The target is human Protein yippee-like 1.

Target sequence: MVKMTKSKTFQAYLPNCHRTYSCIHCRAHLANHDELISKSFQGSQGRAYLFNSVVNVGCGPAEERVLLTGLHAVADIYCENCKTTLGWKYEHAFESSQKYKEGKFIIELAHMIKDNGWE

Starting antibody Fv, with each chain numbered sequentially: VH: EVQLVESGGGLVKPGGSLRLSCAASGFTFSDYAMHWVRQTPEKRLEWVATIGAKGGYTYFPDSVKGRFTISRDNAKNSLYLQMNSLRAEDTAVYYCARNDWPIDYDLPVVIGVWGQGTTVTVSS VL: DIVMTQTPLSLSVTPGQPASISCKSSQRLPPLRGITDLNWYLQKPGQSPQLLIYYASNRASGVPDRFSGSGSGTDFTLKISRVEAEDVGVYYCMQATKLPFTFGGGTKVEIK

Predicted starting complex, target first:
């Protein structure tokens, strides 16, 4: 049985998080800074961060694409609350050197802001 | 100032082998994925091979897979195409090409800069 | 394999007049992050191909603004708003969305 979710603004909040990234459009929580894996990614709209896990994020269908790092299955991701585009998720990496990205999320800096806990 | 200069083309009999080279200059070679594209006598363009900037992957169409090998030597700024079991339909001008952006962008591939080409003729 | 079909096969244009070239793919080219990996190349007489348009609609560096690309799904178009003598050559579309990468058959543009 699929769990029924009620209509609401946010599905999850980041407990115990001191430094939070939030959707620039609607301020829904997206990621804890402690889940950041790498700042060294680039998207078409500038710098992007790789996160181990995220919240309030929906995924589109995965598509196979040849990226500059090789063939991947990749899905667009969007803010579940406001539906704005956030970045992408690596569903599968066909090259062994890229396997560390599987299941991980890229959020472009242009789509997020630093929320509470940043000083 | 970006330059790609192919060499090694020539006449070869069916079943023979040939090795093409591409000398690169004017950019940081090890930052870019590289490609081979050929143009048939009928002027059709056919993608032949792609290699990642660090050599971590290679891709080929079925028409050459198993017969052609792509490699690179980043210390010598050189790209290679080893062609074995050559057939008449492999007759073409072979272009070395650089991807349009460097590897630090995890974006879809775009073949950008092309060399002048080297002619391979496979004939009895 | 995705087949790319270009029409027309050749085009004879009076200088200063517009030109339009169609490229149709045998399968949808789905976007990823708004990017459809459909590119356009021009091969001038005696020269190597050169990139004109990448990701369906972006002009490559140094390409004049009289060139524009558009389209999505299976239908793509290259337009030249005012053809100049230096625009003669063969135009190719190319998809790099799915392996193997494939080119269209080309459209020859001439000045009449």
């Amino acid at each position: 049985m699929v769990k029924m979710t009620k209509s609401k603004t946010f599905q999850a909040y980041l407990p115990n998080c001191h430094r939070t990234y939030s959707c620039i459009h609607c301020r829904a929580h997206l990621a804890n800074h402690d889940e950041l894996i790498s700042k060294s990614f680039q998207g078409s709209q500038g710098r992007a961060y790789l996160f181990n896990s995220v919240v309030n994020v929906g995924c589109g269908p995965a598509e196979e694409r040849v990226l500059l790092t090789g063939l991947h299955a990749v899905a667009d991701i969007y803010c579940e609350n406001c539906k704005t585009t956030l970045g992408w998720k690596y569903e599968h990496a066909f090259e062994s050197s890229q396997k560390y990205k599987e299941g991980k999320f890229i959020i472009e800096l242009a789509h997020m802001i630093k929320d509470n806990g940043w000083e | 100032e970006v330059q790609l200069v192919e060499s090694g083309g020539g006449l070869v009999k069916p079943g023979g082998s040939l090795r093409l080279s591409c000398a690169a200059s004017g950019f940081t070679f090890s930052d870019y994925a590289m490609h081979w594209v050929r143009q048939t006598p009928e002027k059709r363009l056919e993608w032949v091979a792609t290699i990642g900037a660090k050599g971590g992957y290679t891709y080929f169409p079925d028409s050459v897979k198993g017969r052609f090998t792509i490699s690179r030597d980043n210390a010598k700024n050189s790209l290679y195409l080893q062609m074995n079991s050559l057939r008449a339909e492999d007759t073409a001008v072979y272009y070395c090409a650089r991807n349009d952006w460097p590897i630090d962008y995890d974006l879809p591939v775009v073949i950008g800069v092309w060399g002048q080409g080297t002619t391979v003729t496979v004939s009895s | 394999d995705i087949v790319m079909t270009q029409t027309p096969l050749s085009l004879s244009v009076t200088p200063g007049q517009p030109a339009s070239i169609s490229c149709k793919s045998s399968q949808r080219l789905p976007p990823l992050r708004g990017i459809t990996d459909l590119n356009w190349y021009l091969q001038k007489p005696g020269q190597s191909p050169q990139l004109l348009i990448y990701y369906a609609s972006n002009r490559a560096s140094g390409v004049p603004d009289r060139f524009s690309g558009s389209g999505s799904g299976t239908d793509f178009t290259l337009k030249i708003s005012r053809v100049e003598a230096e625009d003669v050559g063969v135009y190719y579309c190319m998809q790099a969305t799915k392996l193997p990468f494939t080119f269209g058959g080309g459209t020859k543009v001439e000045i009449k």

Every structure and effect described here is a computed prediction, not a measurement.

Carrying heavy-chain Asp100Leu + light-chain Ala56Val + Ala60Asp, the antibody is predicted to bind about as well as the starting design. None of these positions holds a steady contact with the target before or after its swap, which probably explains why moving charge and adding hydrophobic bulk here matter so little. The starting design remains the current lead.

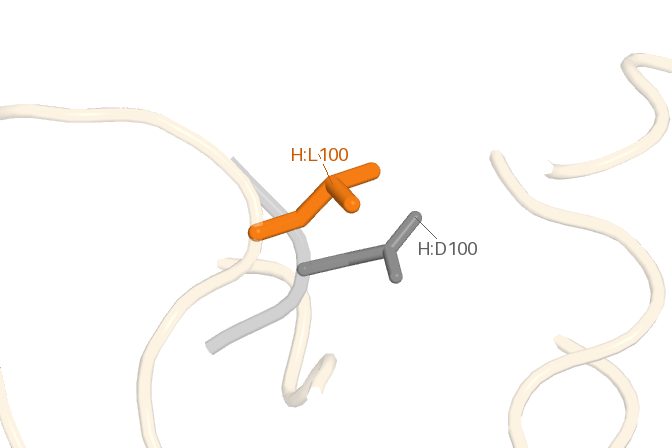
Heavy-chain Asp100Leu, with the old side chain in gray and the new in orange; target residues, blue in close-ups, are too distant to be drawn here. Throughout, dashed lines are the polar contacts of just the one model drawn; the text follows the consensus of the predictions, so the two can differ.

Against the target, the heavy-chain Gly56Asp + Asp104Glu + light-chain Ile35Leu variant is predicted to perform slightly better than the current lead. In CDR-H2, Gly56 only grazes target Glu95, whereas Asp56 has a carboxylate and hydrogen-bonds to target Ser97. The other swaps are conservative: heavy-chain 104 stays at the fringe near target Gln42, and light-chain 35 still rests against target Ser44. The new hydrogen bond may help, but this step cannot separate the swaps. All three are carried forward.

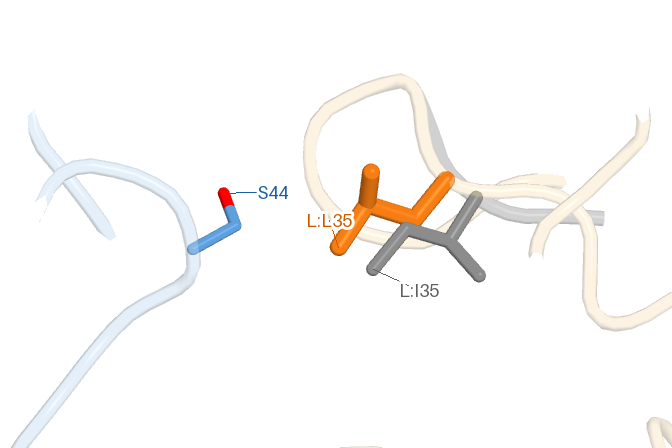
Light-chain Ile35Leu beside target Ser44.

It would seem that heavy-chain Tyr59Phe + light-chain Leu32Gln + Arg33Trp leaves predicted affinity lower. Without its hydroxyl, heavy-chain 59 still lies against target Val66 and Leu71 but no longer hydrogen-bonds to Glu95 or the Leu71 backbone. In CDR-L1, polar Gln32 only brushes target Val74 and Trp88, where leucine sits snugly. Light-chain Trp33 keeps the backbone bond to target Asp76 but gives up arginine's polar links to Ser44 and Glu108. The missing hydroxyl and the lost leucine packing are plausible causes, though neither is isolated. The swaps are dropped.

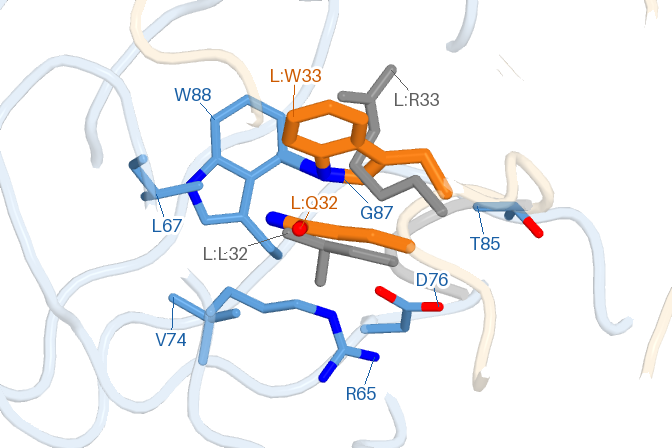
Light-chain Leu32Gln + Arg33Trp among target residues including Val74, Asp76 and Trp88.

If the binder takes on heavy-chain Ile103Thr + Pro108Phe + light-chain Leu32Arg, its engagement is expected to be severely impaired. In CDR-H3, Thr103 trades packing against target Thr69 for a hydrogen bond to the Leu68 backbone, and Phe108 spreads over target Arg65 and Leu67. Next door, heavy-chain Val109 loses both its backbone bond and its packing with target Val66. Light-chain Arg32 forms salt bridges with target Glu63 and Asp76, but leaves Trp88 and sits near the like-charged Arg65. New polar contacts apparently do not make up for disturbed backbone pairing and possible repulsion. The current lead stands.

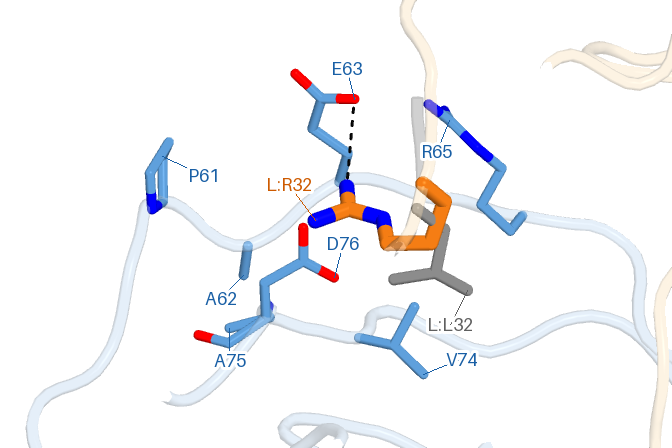
Light-chain Leu32Arg with target residues including Glu63, Arg65, Val74 and Asp76.

The next step evaluates heavy-chain Asp56Arg + Tyr105Asn + Val109Gln. This binder is computed to bind more weakly than the current lead. Arg56 loses the hydrogen bond to target Ser97, and the small Asn105 hardly reaches target Gln42, against which the tyrosine lies. Gln109 keeps the backbone bond to target Val66 and adds contacts with Leu67 and Leu68, so touching more of the target at one position does not ensure a better design overall. None of these swaps is kept.

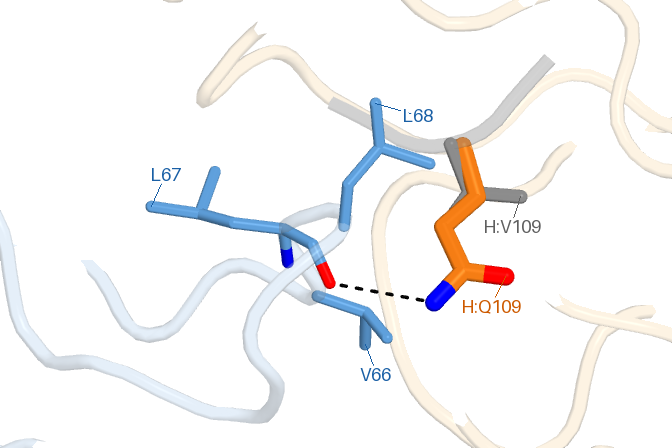
Heavy-chain Val109Gln alongside target Val66, Leu67 and Leu68.

The binder bearing heavy-chain Trp101Phe is predicted to engage the target about as tightly as the current lead does. Either aromatic ring only skims target Leu68, while neighboring CDR-H3 contacts reshuffle. The extra size of tryptophan appears to contribute little, and the current lead is unchanged.

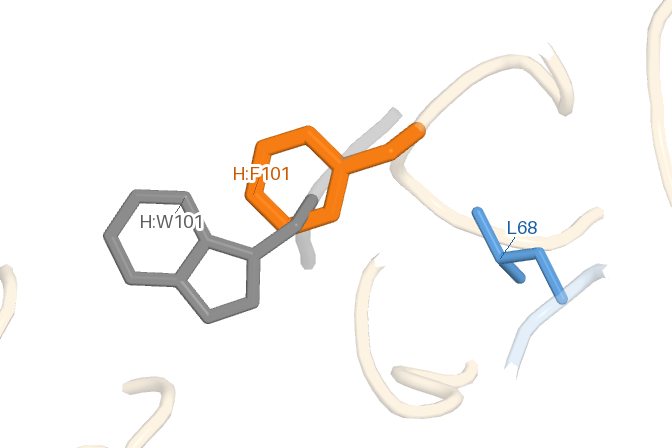
Heavy-chain Trp101Phe near target Leu68.

Carrying heavy-chain Asp56Gly + Leu107Gly + light-chain Leu35Ile, the antibody is expected to bind much like the current lead. Two swaps restore starting residues, removing the bond to target Ser97 while preserving contact with Ser44. Heavy-chain Gly107 gives up packing against target Gly43 but keeps its backbone hydrogen bond with Leu68. This suggests that position 107 works mainly through its backbone, and that the bond to target Ser97 is a modest contributor at most. The swaps are not adopted.

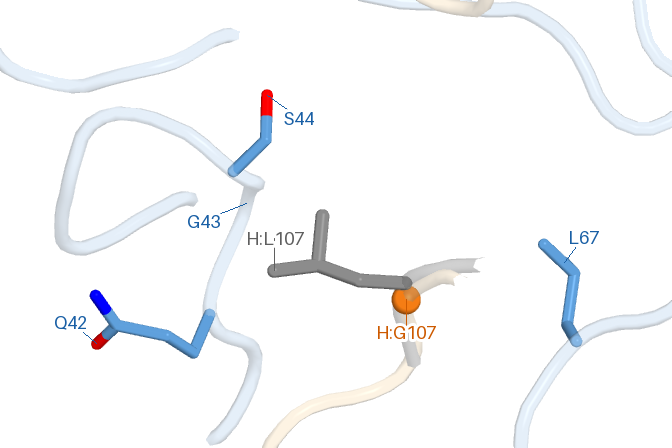
Heavy-chain Leu107Gly with target Gln42, Gly43, Ser44 and Leu67.

Against the target, the heavy-chain Tyr57Trp + Glu104Leu + light-chain Phe101Met variant is predicted to perform on par with the current lead. Trp57 covers the same target residues as tyrosine, Leu68, Thr69, Gly70 and Glu95, with its hydrogen bond moving from the backbone of Leu68 to that of Thr69. One broad ring with a donor group seems able to replace another. Heavy-chain 104 stays peripheral, and light-chain Met101 in CDR-L3 has a looser hold on target Val66. The current lead is retained.

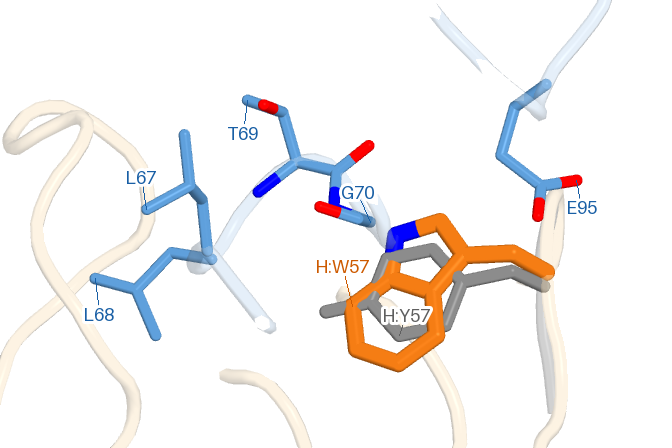
Heavy-chain Tyr57Trp with target Leu67, Leu68, Thr69, Gly70 and Glu95.

It would seem that heavy-chain Asp106Ser + Leu107Asp + light-chain Arg33Phe leaves predicted affinity far lower. Asp106 hydrogen-bonds to target Thr69 and Tyr90 and pairs its charge with Lys101. Short, neutral serine replaces that network with just a backbone bond to target Gln42. Heavy-chain Asp107 gains hydrogen bonds to target Ser44, while light-chain Phe33 stays against target Trp88 but shifts its backbone bond from Asp76 to Gln45. Heavy-chain Val109 also loses its backbone pairing with target Val66. Loss of the Asp106 network is a likely cause, though not one tested alone. The swaps are discarded.

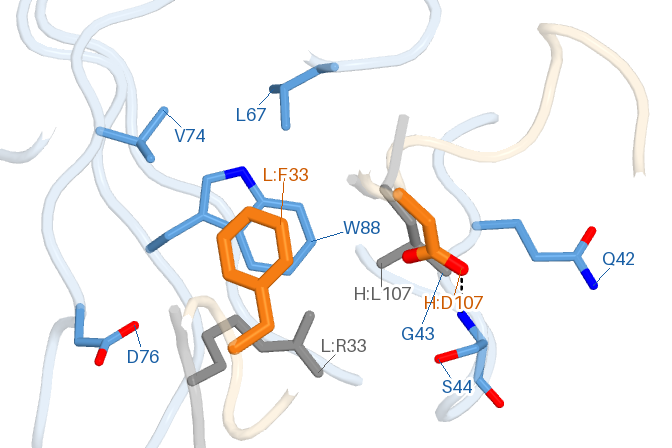
Light-chain Arg33Phe + heavy-chain Leu107Asp with target residues including Gly43, Ser44, Val74 and Trp88.

If the binder takes on heavy-chain Trp101Glu + light-chain Leu32Ile + Asp37Tyr, its engagement is predicted to be impaired. Glu101 remains marginal, but puts a charge near hydrophobic target Leu68. Ile32 keeps target Val74 while exchanging Trp88 for Glu63 and Arg65, and Tyr37 settles against that same arginine. Elsewhere, heavy-chain Asp56 loses its bond to target Ser97, and heavy-chain Asp106 loosens from target Leu67 and Thr69. The cost may be partly indirect, and the contacts single out no one swap. The current lead stays.

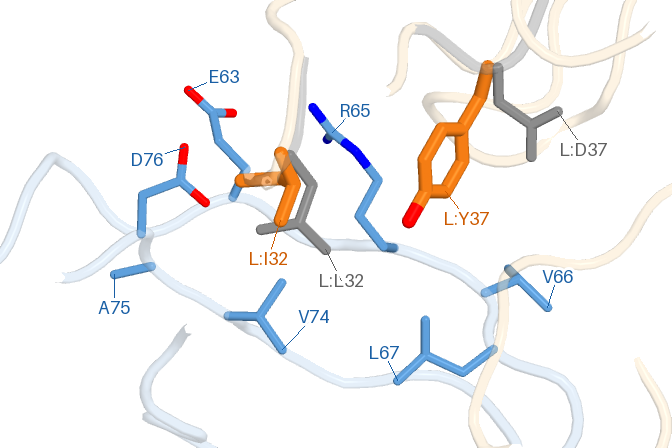
Light-chain Leu32Ile + Asp37Tyr with target residues including Glu63, Arg65 and Val74.

The next step evaluates light-chain Leu35His. This binder is computed to bind about as strongly as the current lead. Histidine keeps leucine's packing against target Ser44 and adds a hydrogen bond to it. Such a bond may bring little because both partners must give up bonds to water to form it. Leucine is retained.

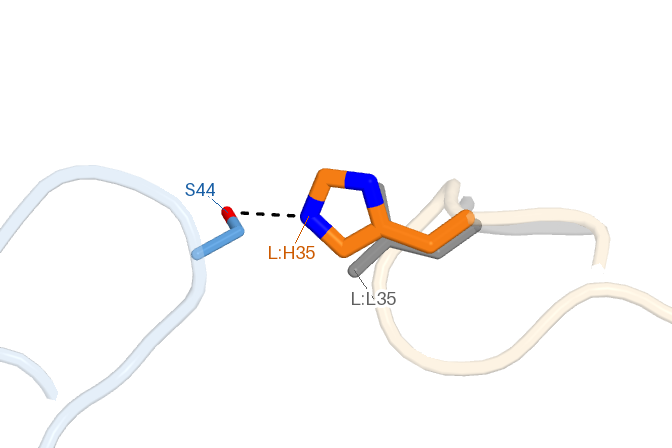
Light-chain Leu35His beside target Ser44.

The binder bearing light-chain Arg33Met is predicted to engage the target more tightly than the current lead does. Methionine preserves the backbone bond to target Asp76 and the packing against Gly87 and Trp88, while losing the hydrogen bond to Ser44 and the salt bridge with Glu108. Heavy-chain Asp106 also gains a bond to the target Thr69 backbone. The contacts alone do not fully explain the gain. Perhaps a flexible, neutral side chain lies against the target's tryptophan without the cost of stripping water from a charge. Met33 joins the current lead.

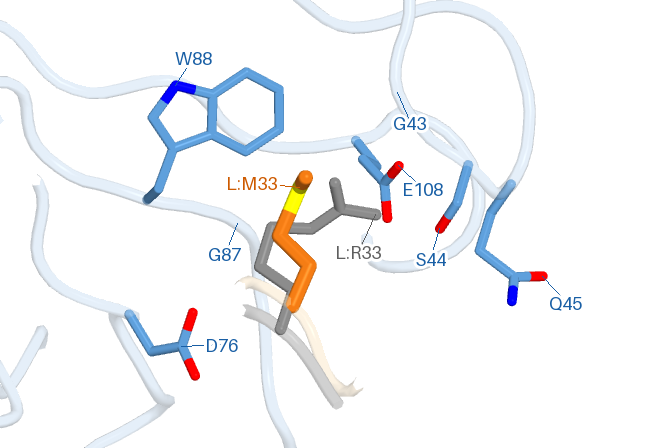
Light-chain Arg33Met with target residues including Ser44, Asp76, Gly87, Trp88 and Glu108.

Carrying heavy-chain Tyr57Val, the antibody is predicted to be a far weaker binder than the current lead. Valine still touches target Glu95, but loses the packing across Leu68, Thr69 and Gly70 and the hydrogen bond to the Leu68 backbone. Its CDR-H2 neighbors suffer too: Asp56 loses its bond to target Ser97, and Tyr59 its bond to target Glu95. Since tryptophan is tolerated here, a large ring is probably what seats this part of the antibody on the target loop. Tyrosine stays.

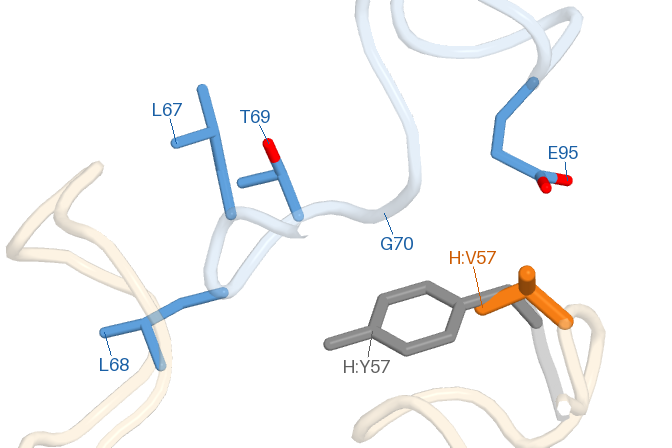
Heavy-chain Tyr57Val with target Leu67, Leu68, Thr69, Gly70 and Glu95.

Against the target, the heavy-chain Leu107Ser + light-chain Leu32Ile + Met33Phe variant is expected to perform on par with the current lead. Ser107, like glycine, keeps the backbone bond with target Leu68. Ile32 holds on to target Val74, and Phe33 preserves both the packing against target Trp88 and the backbone bond to Asp76. Both light-chain residues appear earlier in poorer variants, so their tolerance here suggests that the accompanying swaps, or the combinations, account for those setbacks. The current lead does not change.

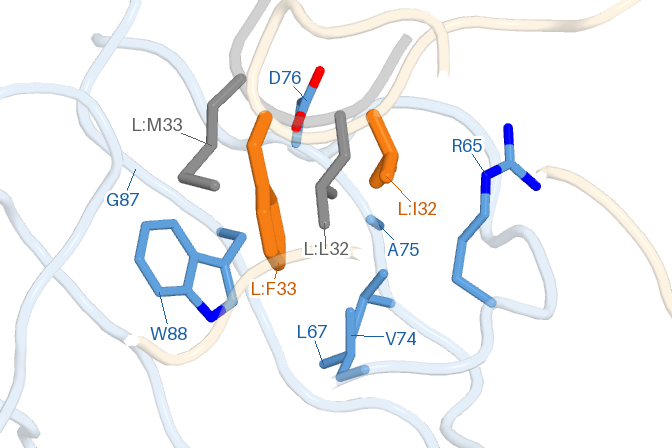
Light-chain Leu32Ile + Met33Phe with target residues including Arg65, Leu67, Val74, Asp76 and Trp88.

It would seem that heavy-chain Ala33Val + Asn99Asp + Trp101Phe leaves predicted affinity slightly higher. All three positions lie near target Leu68. In CDR-H1, valine bridges a gap that alanine scarcely spans, while in CDR-H3 Asp99 keeps asparagine's contact and Phe101 stays marginal. Heavy-chain Val109 now also meets target Leu68, and heavy-chain Glu104 gains a backbone bond with target Gln42. Closer enclosure of the target's leucine is a reasonable explanation, although only Trp101Phe has been tried alone, with no clear effect. All three swaps are carried forward.

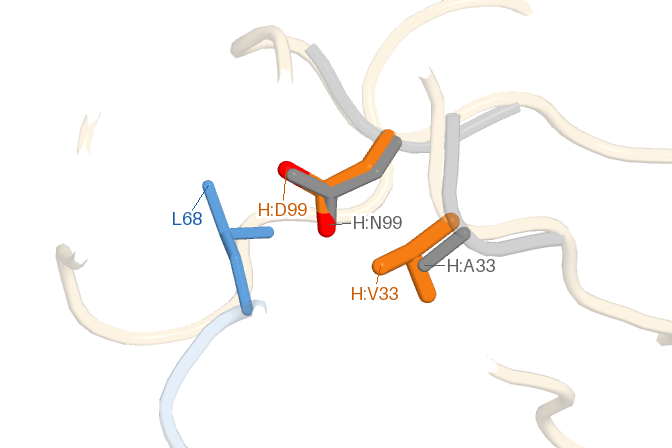
Heavy-chain Ala33Val + Asn99Asp around target Leu68.

If the binder takes on heavy-chain Pro108Val, its engagement is expected to be preserved. Proline rests against target Leu67, whereas valine only brushes Arg65, Val66 and Leu67. The flanking backbone bonds to the target persist, so the proline ring itself appears dispensable. The current lead keeps proline.

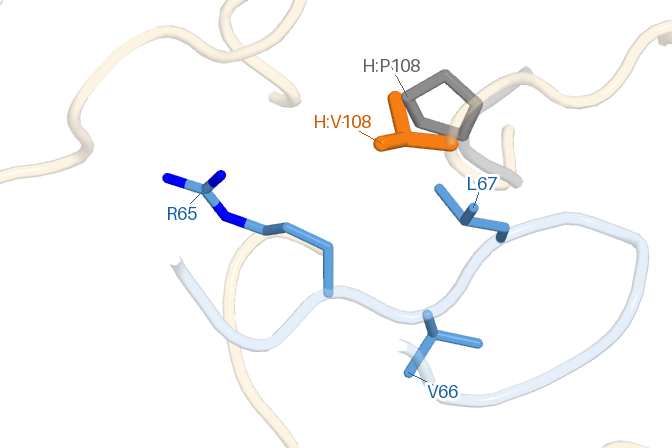
Heavy-chain Pro108Val alongside target Arg65, Val66 and Leu67.

The best design overall carries heavy-chain Ala33Val + Gly56Asp + Asn99Asp + Trp101Phe + Asp104Glu and light-chain Arg33Met + Ile35Leu. It is predicted to bind far better than the starting design, and its interface is modelled with confidence.

Final sequence: VH: EVQLVESGGGLVKPGGSLRLSCAASGFTFSDYVMHWVRQTPEKRLEWVATIGAKGDYTYFPDSVKGRFTISRDNAKNSLYLQMNSLRAEDTAVYYCARDDFPIEYDLPVVIGVWGQGTTVTVSS VL: DIVMTQTPLSLSVTPGQPASISCKSSQRLPPLMGLTDLNWYLQKPGQSPQLLIYYASNRASGVPDRFSGSGSGTDFTLKISRVEAEDVGVYYCMQATKLPFTFGGGTKVEIK

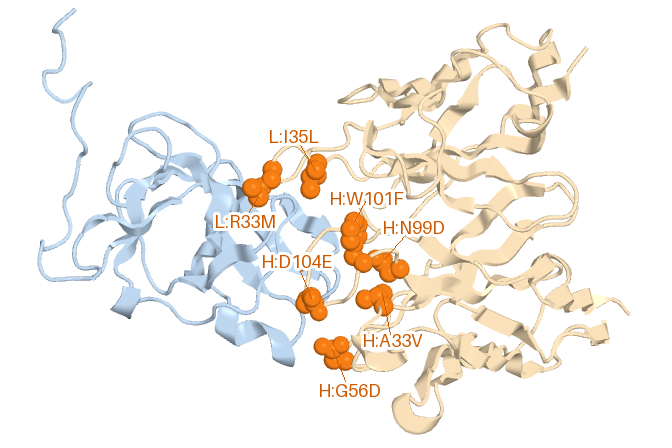
The whole final complex, with the target in pale blue, the binder in pale orange and side chains that differ from the start as orange spheres.

The predictions favor a binder built around the target stretch from Val66 to Leu71. The clearest requirement is a large aromatic ring at heavy-chain 57, either tyrosine or tryptophan. Combined swaps also point to keeping heavy-chain Tyr59 for its hydroxyl, heavy-chain Asp106 for its network with target Thr69, Tyr90 and Lys101, and the backbone pairing of heavy-chain 107 and 109 with target Leu68 and Val66. Close packing around target Leu68, as from heavy-chain Val33, and a hydrogen-bonding aspartate at heavy-chain 56 may each add a little.

At the target's Val74 and Trp88 patch, the predictions favor hydrophobic side chains at light-chain 32 and 33, with methionine preferred to arginine at 33 and the backbone bond to target Asp76 intact. Light-chain 35 and heavy-chain 104 and 107 allow more variety. Avoid a small side chain such as valine at heavy-chain 57 and, on the less direct evidence of combined swaps, polar or charged residues at light-chain 32, loss of the carboxylate at heavy-chain 106, and changes that pull the CDR-H3 backbone away from target Val66.